Mutating an antibody Fv against a DUF86 domain-containing protein

The target is a DUF86 domain-containing protein from Saprospirales.

Target sequence: MDNKIKQSLFDIENSIETVGEFMKEVNSFDEYLKHKMLRRAIEREIEIIGEAMNRILRVYPDIKIPDARKIIATRNKIIHGYDEVDDVVIYVIATKHLKDLRDSISKL

Starting Fv, numbered sequentially along each chain: VH: EVQLVESGGGLVQPGGSLRLSCAASGFTFSNYYMHWVRQAPGKGLEWVAVVYPRSGKTNYADSVKGRFTISADTSKNTAYLQMNSLRAEDTAVYYCSRLNFDLDSSLDYWGQGTLVTVSS VL: DIQMTQSPSSLSASVGDRVTITCRASQDISFGLAWYQQKPGKAPKLLIYSADTLQSGVPSRFSGSRSGTDFTLTISSLQPEDFATYYCQQADLFDNSLTFGQGTKVEIK

Backbone model:
Amino acid sequence: MDNKIKQSLFDIENSIETVGEFMKEVNSFDEYLKHKMLRRAIEREIEIIGEAMNRILRVYPDIKIPDARKIIATRNKIIHGYDEVDDVVIYVIATKHLKDLRDSISKL
Amino acid sequence: EVQLVESGGGLVQPGGSLRLSCAASGFTFSNYYMHWVRQAPGKGLEWVAVVYPRSGKTNYADSVKGRFTISADTSKNTAYLQMNSLRAEDTAVYYCSRLNFDLDSSLDYWGQGTLVTVSS
Amino acid sequence: DIQMTQSPSSLSASVGDRVTITCRASQDISFGLAWYQQKPGKAPKLLIYSADTLQSGVPSRFSGSRSGTDFTLTISSLQPEDFATYYCQQADLFDNSLTFGQGTKVEIK
């Protein structure tokens, strides 16, 4: 049981670190919009995080992880609704919410 | 530098229509959510509508839904608010503002407002 | 949806006073809270974003804080130019709606 959640937590931490690496030279939303390959890479990493979050919530439905539902909702929109995810939602998750997520999972 | 200039306000009878414009300059217009926020005389700020010029996606406050239409013309760097079926309670100063995602989705620049008066 | 309850609706204060204004969100918000100052006949001006970060050019006597869904704007020593109405504001990530508090008018005593 803890091995299932440990791998999912590792996937989240790894993807958060990858997002940080990809975004290190992006200083604004305007700059983010110029780089289509970057935007697709960040979407993929957020999808990975959302799937890992889903696996954790299936094991521990009541676990307290800030913004978990927002990240999962975003992943679901990426997979199922091609024109429903604004670039801004991805940018905000990547630049604001992943920091809080990392802090929260480190306390588990 | 960044400037937002509203226009198109005026006196209109109940049930009438009016179109507001928000001319933007000094930034990449298509990249910013554009909002209309109104303020009735002596009252607080009320959010009205939003458009994302890049995608054309919109949303509205319940109080104006079905009567107001927000739009954007990226070739003119201008947002519009088409107001139909106007009521006395729509009387307000209408501001346009830009939402800045790098300032945590705050409204960092505002126009000076345009007055809409709905009166018999 | 999300309600922003701002208090007090008005207050009277003297130059030099410490002033505290609060906003309470009815649930968690997508972003940090923004605070705006509006003087009569003028458009609102951004003071604070992310609940506690001062916008460029805003005097250091202004500060913001957060405790859960409770947010506070503080003016440590009120100045003559601070007599104005103050609004809090939240934004929703997915539907892009905004909600303002009803405002707090700060008047000279």
């Amino acid at each position: 049981m803890d091995n299932k959640i440990k791998q999912s937590l590792f996937d989240i931490e790894n993807s958060i670190e990858t997002v940080g690496e990809f975004m290190k030279e992006v200083n604004s939303f305007d700059e983010y919009l110029k780089h289509k390959m970057l935007r697709r890479a960040i979407e993929r990493e957020i999808e990975i995080i959302g799937e890992a979050m889903n696996r954790i919530l299936r094991v521990y439905p009541d676990i307290k992880i800030p913004d978990a539902r927002k990240i999962i909702a975003t992943r679901n929109k990426i997979i199922h609704g091609y024109d429903e995810v604004d670039d801004v939602v991805i940018y905000v998750i990547a630049t604001k919410h992943l920091k809080d997520l990392r802090d929260s999972i480190s306390k588990l | 530098e960044v400037q937002l200039v509203e226009s198109g306000g005026g006196l209109v009878q109940p049930g009438g229509s009016l179109r507001l414009s928000c001319a933007a300059s000094g930034f990449t217009f298509s990249n910013y959510y554009m909002h209309w926020v109104r303020q009735a005389p002596g009252k607080g700020l009320e959010w009205v509508a939003v458009v994302y010029p890049r995608s054309g996606k919109t949303n509205y406050a319940d109080s104006v839904k079905g009567r107001f239409t927000i739009s954007a013309d990226t070739s003119k760097n201008t947002a519009y608010l088409q107001m139909n079926s106007l009521r006395a309670e729509d009387t307000a100063v209408y501001y346009c503002s830009r939402l800045n995602f790098d300032l945590d989705s705050s409204l960092d620049y505002w126009g000076q407002g345009t007055l809409v008066t709905v009166s018999s | 949806d999300i309600q922003m309850t701002q208090s007090p609706s008005s207050l009277s204060a003297s130059v030099g006073d410490r002033v505290t204004i609060t906003c309470r969100a009815s649930q968690d918000i997508s972003f940090g809270l923004a605070w705006y100052q509006q003087k009569p006949g003028k458009a609102p001006k951004l003071l604070i974003y992310s609940a506690d970060t001062l916008q460029s050019g805003v005097p250091s006597r202004f500060s913001g804080s957060r405790s859960g869904t409770d947010f506070t704007l503080t003016i440590s020593s009120l100045q003559p130019e601070d007599f104005a109405t103050y609004y809090c504001q939240q934004a929703d990530l997915f539907d892009n709606s905004l909600t303002f508090g009803q405002g707090t008018k700060v008047e000279i005593k």

All structures and effects described here are model predictions, and none has been checked by experiment.

The first mutant is VH Asp102Glu, in CDR-H3, and its predicted effect is positive. Asp102 lies against target Ser28 and Tyr91 and hydrogen bonds to Tyr91 and the Phe29 backbone, whereas the longer Glu holds no consistent contact. Nearby, VH Ser55 gains a hydrogen bond to target Asp86, but the contacts don't clearly explain the improvement. This mutant becomes the parent sequence, the best design so far, on which each new mutant is built and against which it is judged.

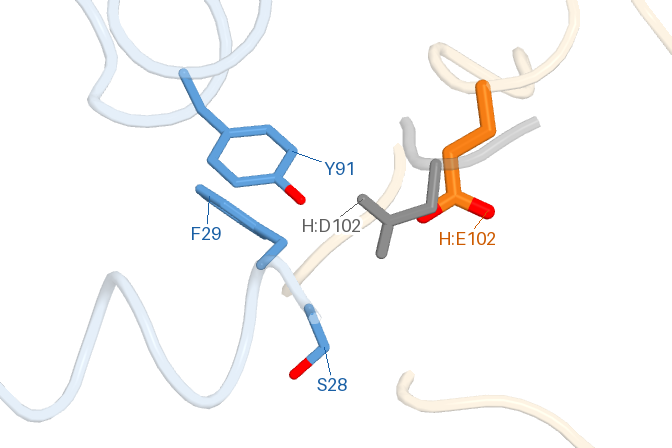
VH Asp102Glu near target Ser28, Phe29 and Tyr91, with the old side chain gray, the new one orange and target residues blue. Each close-up shows one of several predicted models, with close polar atoms joined by dashes; only those that persist from model to model count as bonds in the text.

Combining VH Phe101Asp with VL Ser30Trp has a strongly negative predicted effect. In the parent, VH Phe101 nestles among target Phe29, Val88, Tyr91 and Val92, while VL Ser30 hydrogen bonds to target Asp67 and touches Lys70. The mutant cannot be placed reliably on the target. Putting a charge in a hydrophobic patch is a likely cause, though the bulky Trp could also contribute.

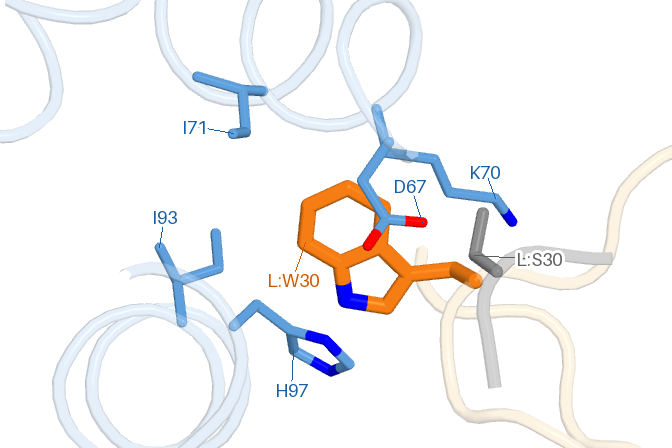
VL Ser30Trp with target Asp67, Lys70, Ile71, Ile93 and His97.

For VL Asp92Ile, in CDR-L3, the predicted effect is negative. Asp forms a salt bridge with target Lys70, which the uncharged Ile only grazes. CDR-L1 also loses contacts with target Asp67, Val92 and His97, so the charge pair may help position the light chain.

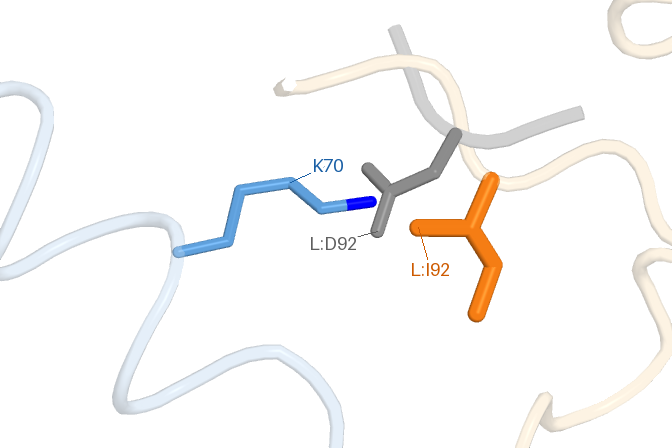
VL Asp92Ile near target Lys70, with the old binder overlaid on the new pose.

VH Ser106Pro together with VL Asp28Tyr comes out positive. Neither original residue has a lasting target contact, nor does VH Pro106, but VL Tyr28 reaches target Pro66. Aromatic rings stack well against proline, and the new Pro may stiffen CDR-H3, so either mutation could be responsible. Both join the parent sequence.

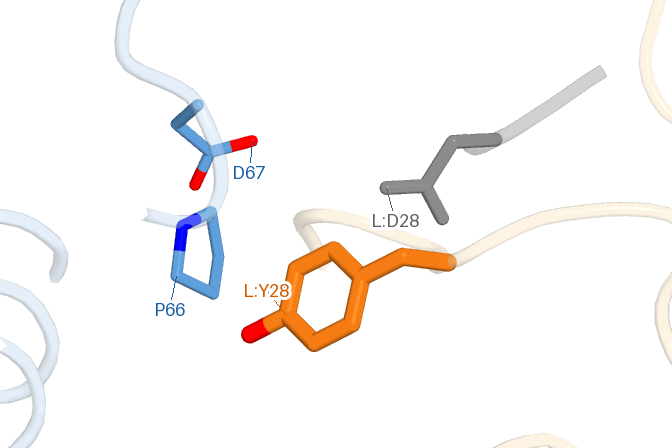
VL Asp28Tyr beside target Pro66 and Asp67.

Shortening a CDR-L3 side chain with VL Leu93Val gives a negative prediction. Both Leu and Val touch target Val92, so the contacts say little about why. Leu's extra reach may simply fit this hydrophobic surface more snugly.

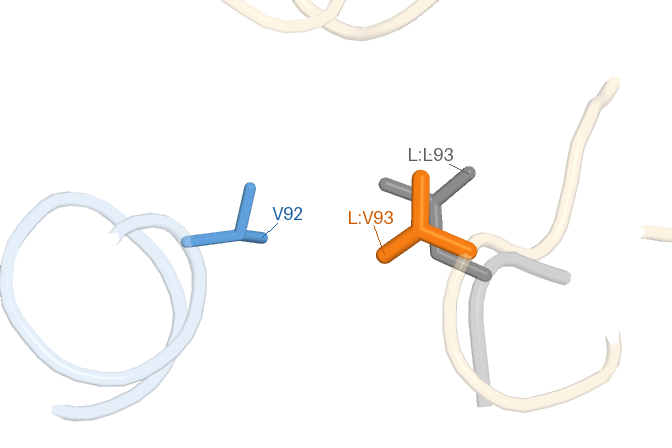
VL Leu93Val next to target Val92.

In CDR-H1, the predicted effect of VH Asn31Arg is negative. Asn touches target Phe29 and hydrogen bonds to Asp30. Arg keeps the first contact, turns the second into a salt bridge and adds target Leu33, which looks attractive. However, VH Arg54 now sits near target Arg39 and VH Lys57 loses its salt bridge to target Asp83, which may offset those gains.

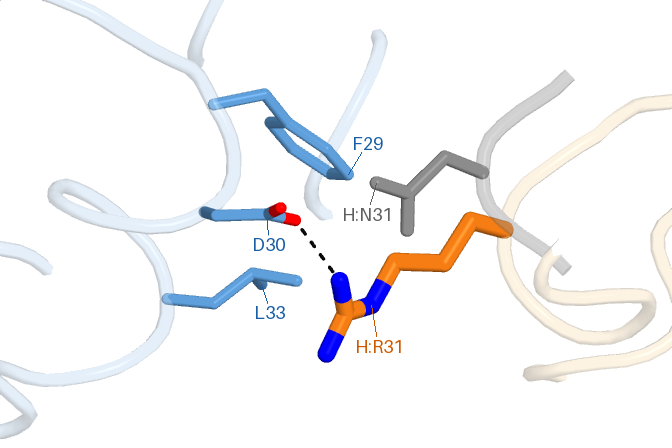
VH Asn31Arg with target Phe29, Asp30 and Leu33.

VH Asp104Glu is essentially neutral. Asp only skims target Lys96, and the longer Glu rests against it without forming a salt bridge. A little more reach with the same charge seems to add nothing, and the parent keeps Asp.

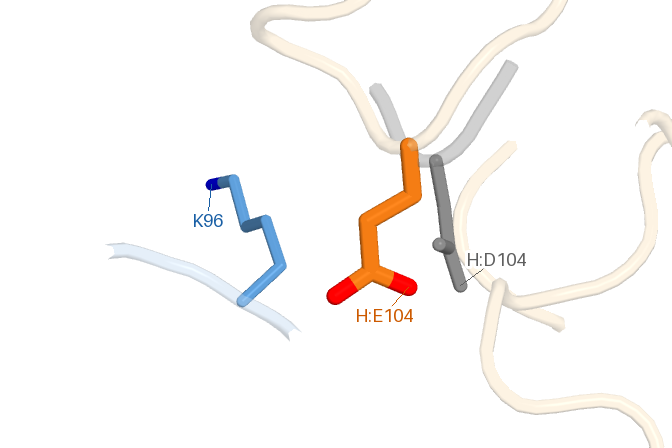
VH Asp104Glu beside target Lys96.

With VH Asn31Ser, the predicted effect is negative. Ser preserves both the contact with target Phe29 and the hydrogen bond to Asp30, so nothing local explains it. The losses are farther off, including the salt bridges from VL Asp92 to target Lys70 and from VH Lys57 to target Asp83. Asn now outperforms both a larger and a smaller polar residue.

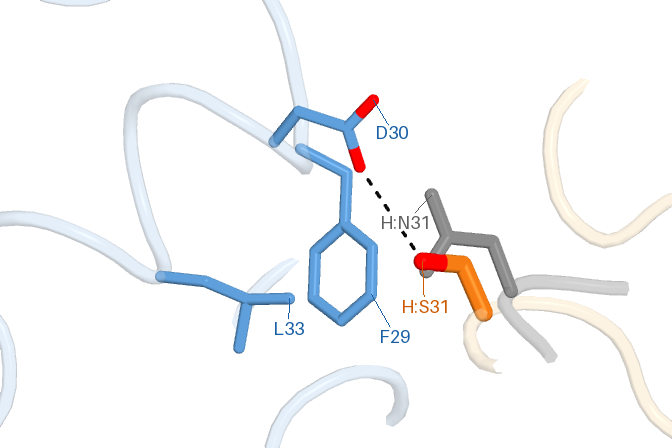
VH Asn31Ser with target Phe29, Asp30 and Leu33.

A large negative effect is predicted for VH Glu102Trp. In the current parent, Glu102 makes a backbone hydrogen bond to target Lys96. Trp instead settles against target Val88, Tyr91 and Val92, part of the patch used by VH Phe101. The pose shifts and Phe101 loses target Phe29 and Tyr91, suggesting that the two rings compete for one site.

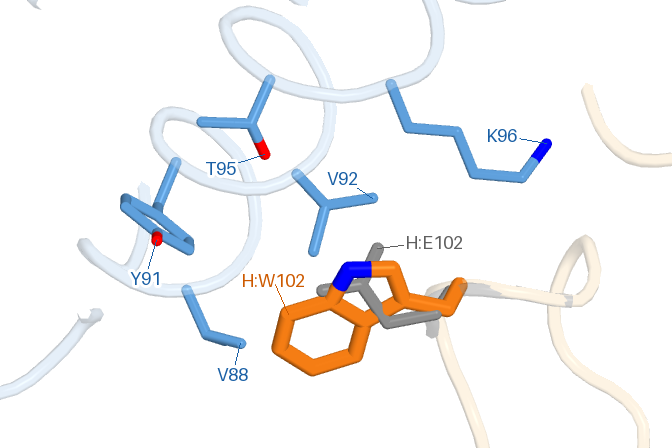
VH Glu102Trp with target Val88, Tyr91, Val92, Thr95 and Lys96, the old binder overlaid on the new pose.

The double mutant VH Asn100Asp and VH Phe101Gln is also strongly negative. Asn100 has no regular target contact, while Phe101 covers the hydrophobic patch, and with both replaced no trustworthy pose emerges. Both mutants that make VH position 101 polar lose the pose, which points to the ring, although neither tests it alone.

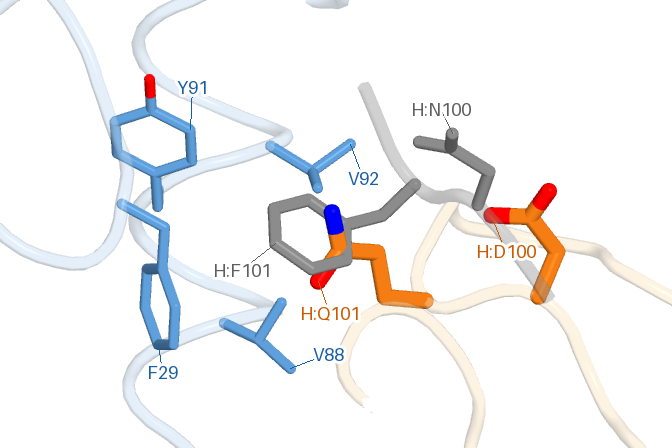
VH Asn100Asp and Phe101Gln with target Phe29, Val88, Tyr91 and Val92.

Pairing VL Asp92Tyr with VL Leu93Tyr has a sharply negative predicted effect. VL Tyr92 hydrogen bonds to target Asp67 and touches His97, but the salt bridge to Lys70 is gone. VL Tyr93 lies against target Lys70 instead of Val92, and VL Phe31 loses target Val92 and His97. The new contacts apparently cannot replace the original charge pair and hydrophobic fit.

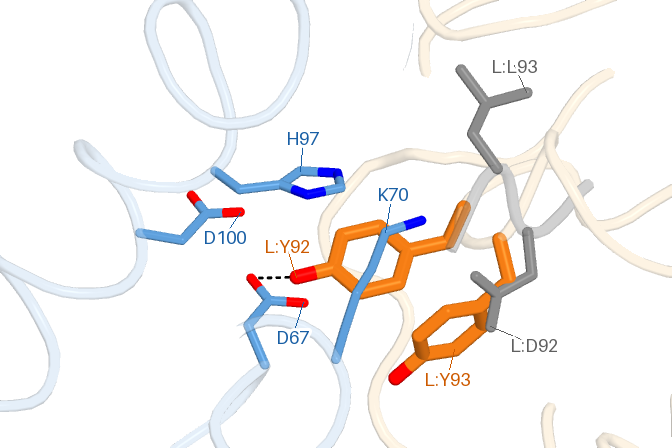
VL Asp92Tyr and Leu93Tyr with target Asp67, Lys70, His97 and Asp100, the old binder overlaid on the new pose.

VH Tyr52Arg, in CDR-H2, is predicted to be negative. Tyr spans target Asp86 and Val88. Arg forms a salt bridge with Asp86 but gives up Val88, and VH Ser55 loses its own hydrogen bond to Asp86. The ring's broad coverage seems more useful than a charge pair with an already engaged residue.

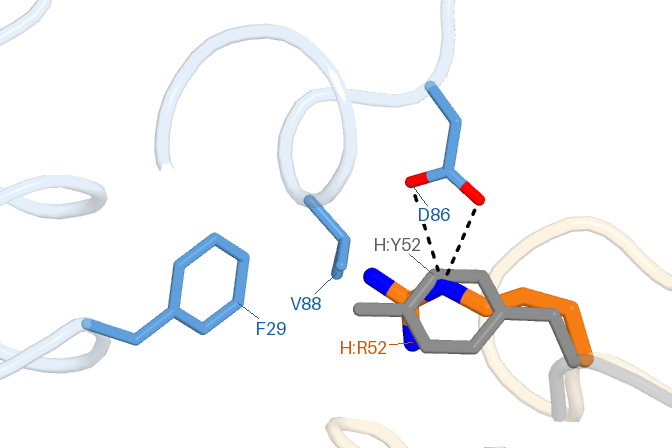
VH Tyr52Arg with target Phe29, Asp86 and Val88.

The prediction for VH Glu102Val is about unchanged. The backbone hydrogen bond to target Lys96 disappears, and Val has no persistent contact. This position evidently needs no negative charge, and the trouble with Trp was more plausibly bulk than hydrophobicity. Glu stays in the parent.

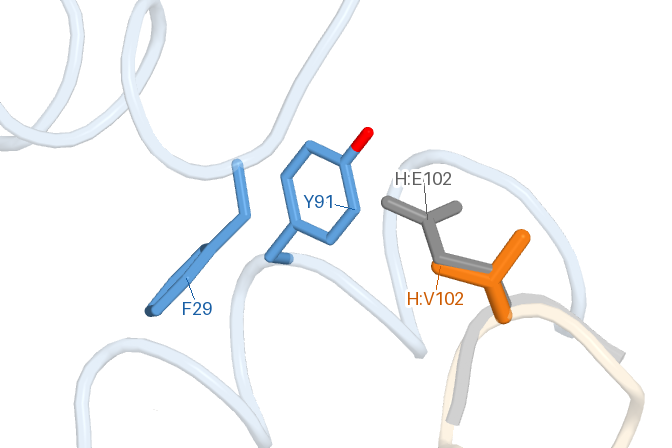
VH Glu102Val near target Phe29 and Tyr91.

Together, VH Thr28Tyr and VH Arg54Met have a negative predicted effect. Thr28 brushes target Asp30, while Tyr finds no stable partner. At VH position 54, Arg and Met both make only glancing contact with target Leu33. Such marginal contacts don't explain the drop or identify which mutation causes it.

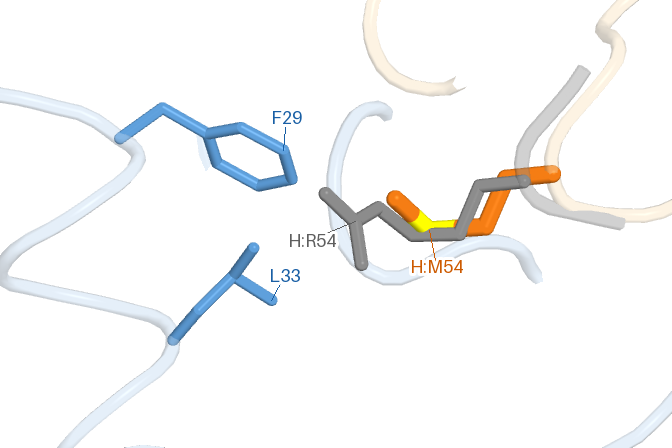
VH Arg54Met near target Phe29 and Leu33.

Changing CDR-H2 with VH Tyr52Ile and VH Lys57Arg also comes out negative. Ile loses target Val88 and hardly reaches Asp86. VH Lys57 has a salt bridge to target Asp83, a hydrogen bond to the Glu84 backbone and a contact with Asp86, whereas Arg has only a salt bridge to Asp86. VH Ser55 again loses its hydrogen bond. The weakened hold on this acidic loop fits the result, though either mutation could be to blame.

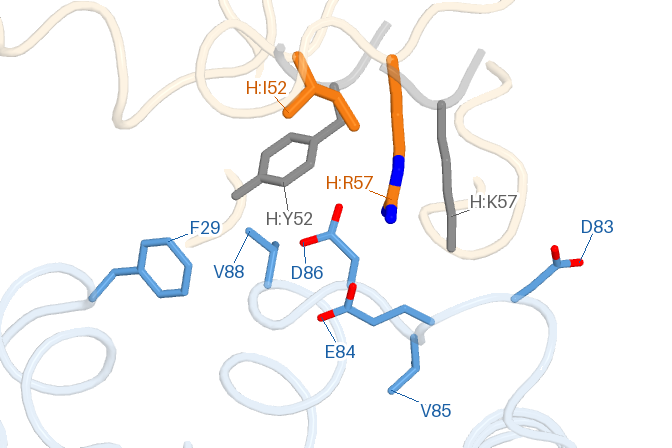
VH Tyr52Ile and Lys57Arg with target Phe29, Asp83, Glu84, Val85, Asp86 and Val88.

For VH Tyr33Ser, the predicted effect is large and negative. Tyr leans against target Val88, and with Ser there is no dependable pose. This single mutation suggests that the position needs enough nonpolar bulk to cover the valine, and perhaps to support the neighboring loops.

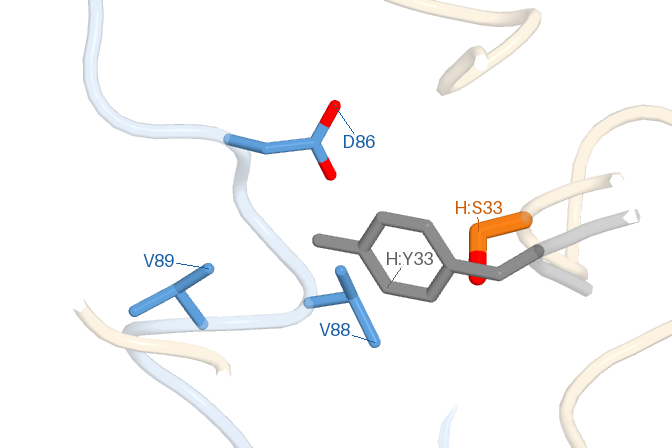
VH Tyr33Ser with target Asp86, Val88 and Val89.

VH Asp104Trp has a positive predicted effect. Where Asp scarcely reaches target Lys96, the indole lies against both Lys96 and His97. VH Glu102 also gains contacts with target Tyr91 and the Phe29 backbone, although CDR-L1 loses some of its own. Since Glu at VH position 104 was neutral, the benefit probably comes from a broad ring covering the lysine's aliphatic chain and the histidine. Trp104 enters the parent sequence.

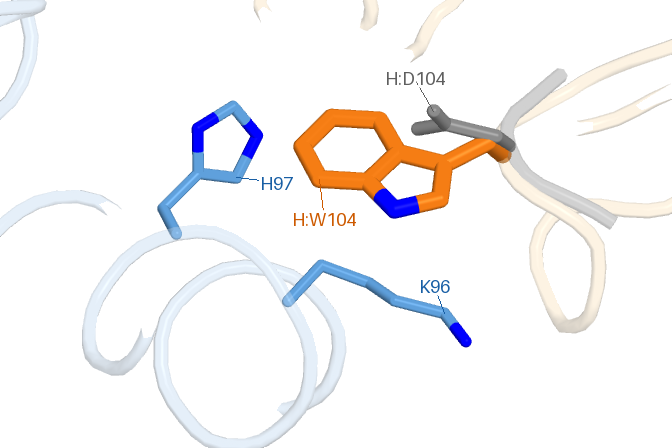
VH Asp104Trp with target Lys96 and His97.

VH Tyr33Val with VH Trp104Glu gives a negative prediction. Val33 still touches target Val88 and, unlike Ser, leaves a defined pose. Glu104 keeps target Lys96 but loses His97, and VH Lys57 lets go of target Glu84 and Asp86. Removing Trp may account for the drop, so the cost of Val33 remains uncertain.

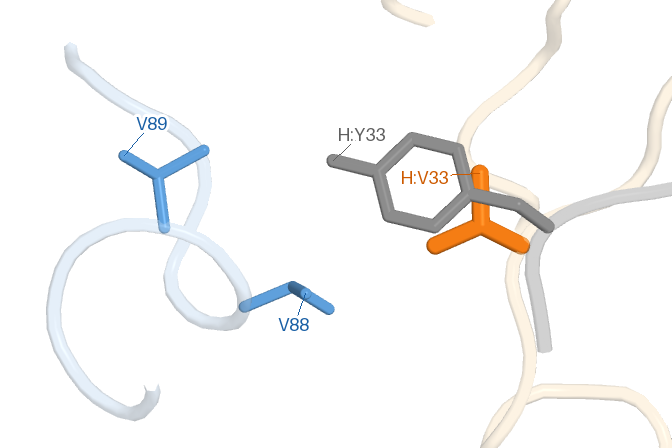
VH Tyr33Val beside target Val88 and Val89.

The best design overall carries VH Asp102Glu, VH Asp104Trp, VH Ser106Pro and VL Asp28Tyr. It is predicted to be far better than the starting Fv, and its interface is modelled with confidence.

Final Fv: VH: EVQLVESGGGLVQPGGSLRLSCAASGFTFSNYYMHWVRQAPGKGLEWVAVVYPRSGKTNYADSVKGRFTISADTSKNTAYLQMNSLRAEDTAVYYCSRLNFELWSPLDYWGQGTLVTVSS VL: DIQMTQSPSSLSASVGDRVTITCRASQYISFGLAWYQQKPGKAPKLLIYSADTLQSGVPSRFSGSRSGTDFTLTISSLQPEDFATYYCQQADLFDNSLTFGQGTKVEIK

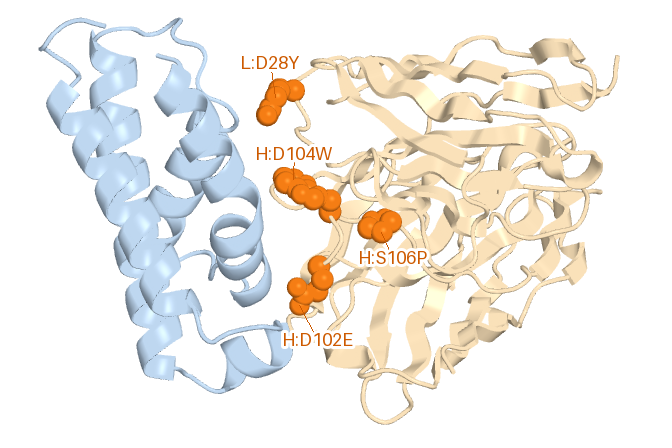
The final complex, with the target pale blue, the binder pale orange and side chains that differ from the start as orange spheres.

Against this target, the predictions favor aromatic coverage of the hydrophobic patch, with VH Phe101 against target Phe29, Val88, Tyr91 and Val92, and VH Tyr33 and Tyr52 against target Val88. They also favor a large ring at VH position 104 over target Lys96 and His97, and Leu at VL position 93 against target Val92. VL Tyr28 reaches target Pro66 and Asp100 in the final design, but its benefit cannot be separated from that of VH Pro106.

Around that core, the preferred polar partners are VL Asp92 for target Lys70, VH Asn31 for target Asp30, and VH Ser55 and Lys57 for the acidic loop around target Asp86. VH position 102 does about equally well with Glu or Val. The predictions argue against a bulky ring there, against polar replacements for VH Phe101, against Ser at VH position 33, and against trading an established aromatic contact for a new salt bridge.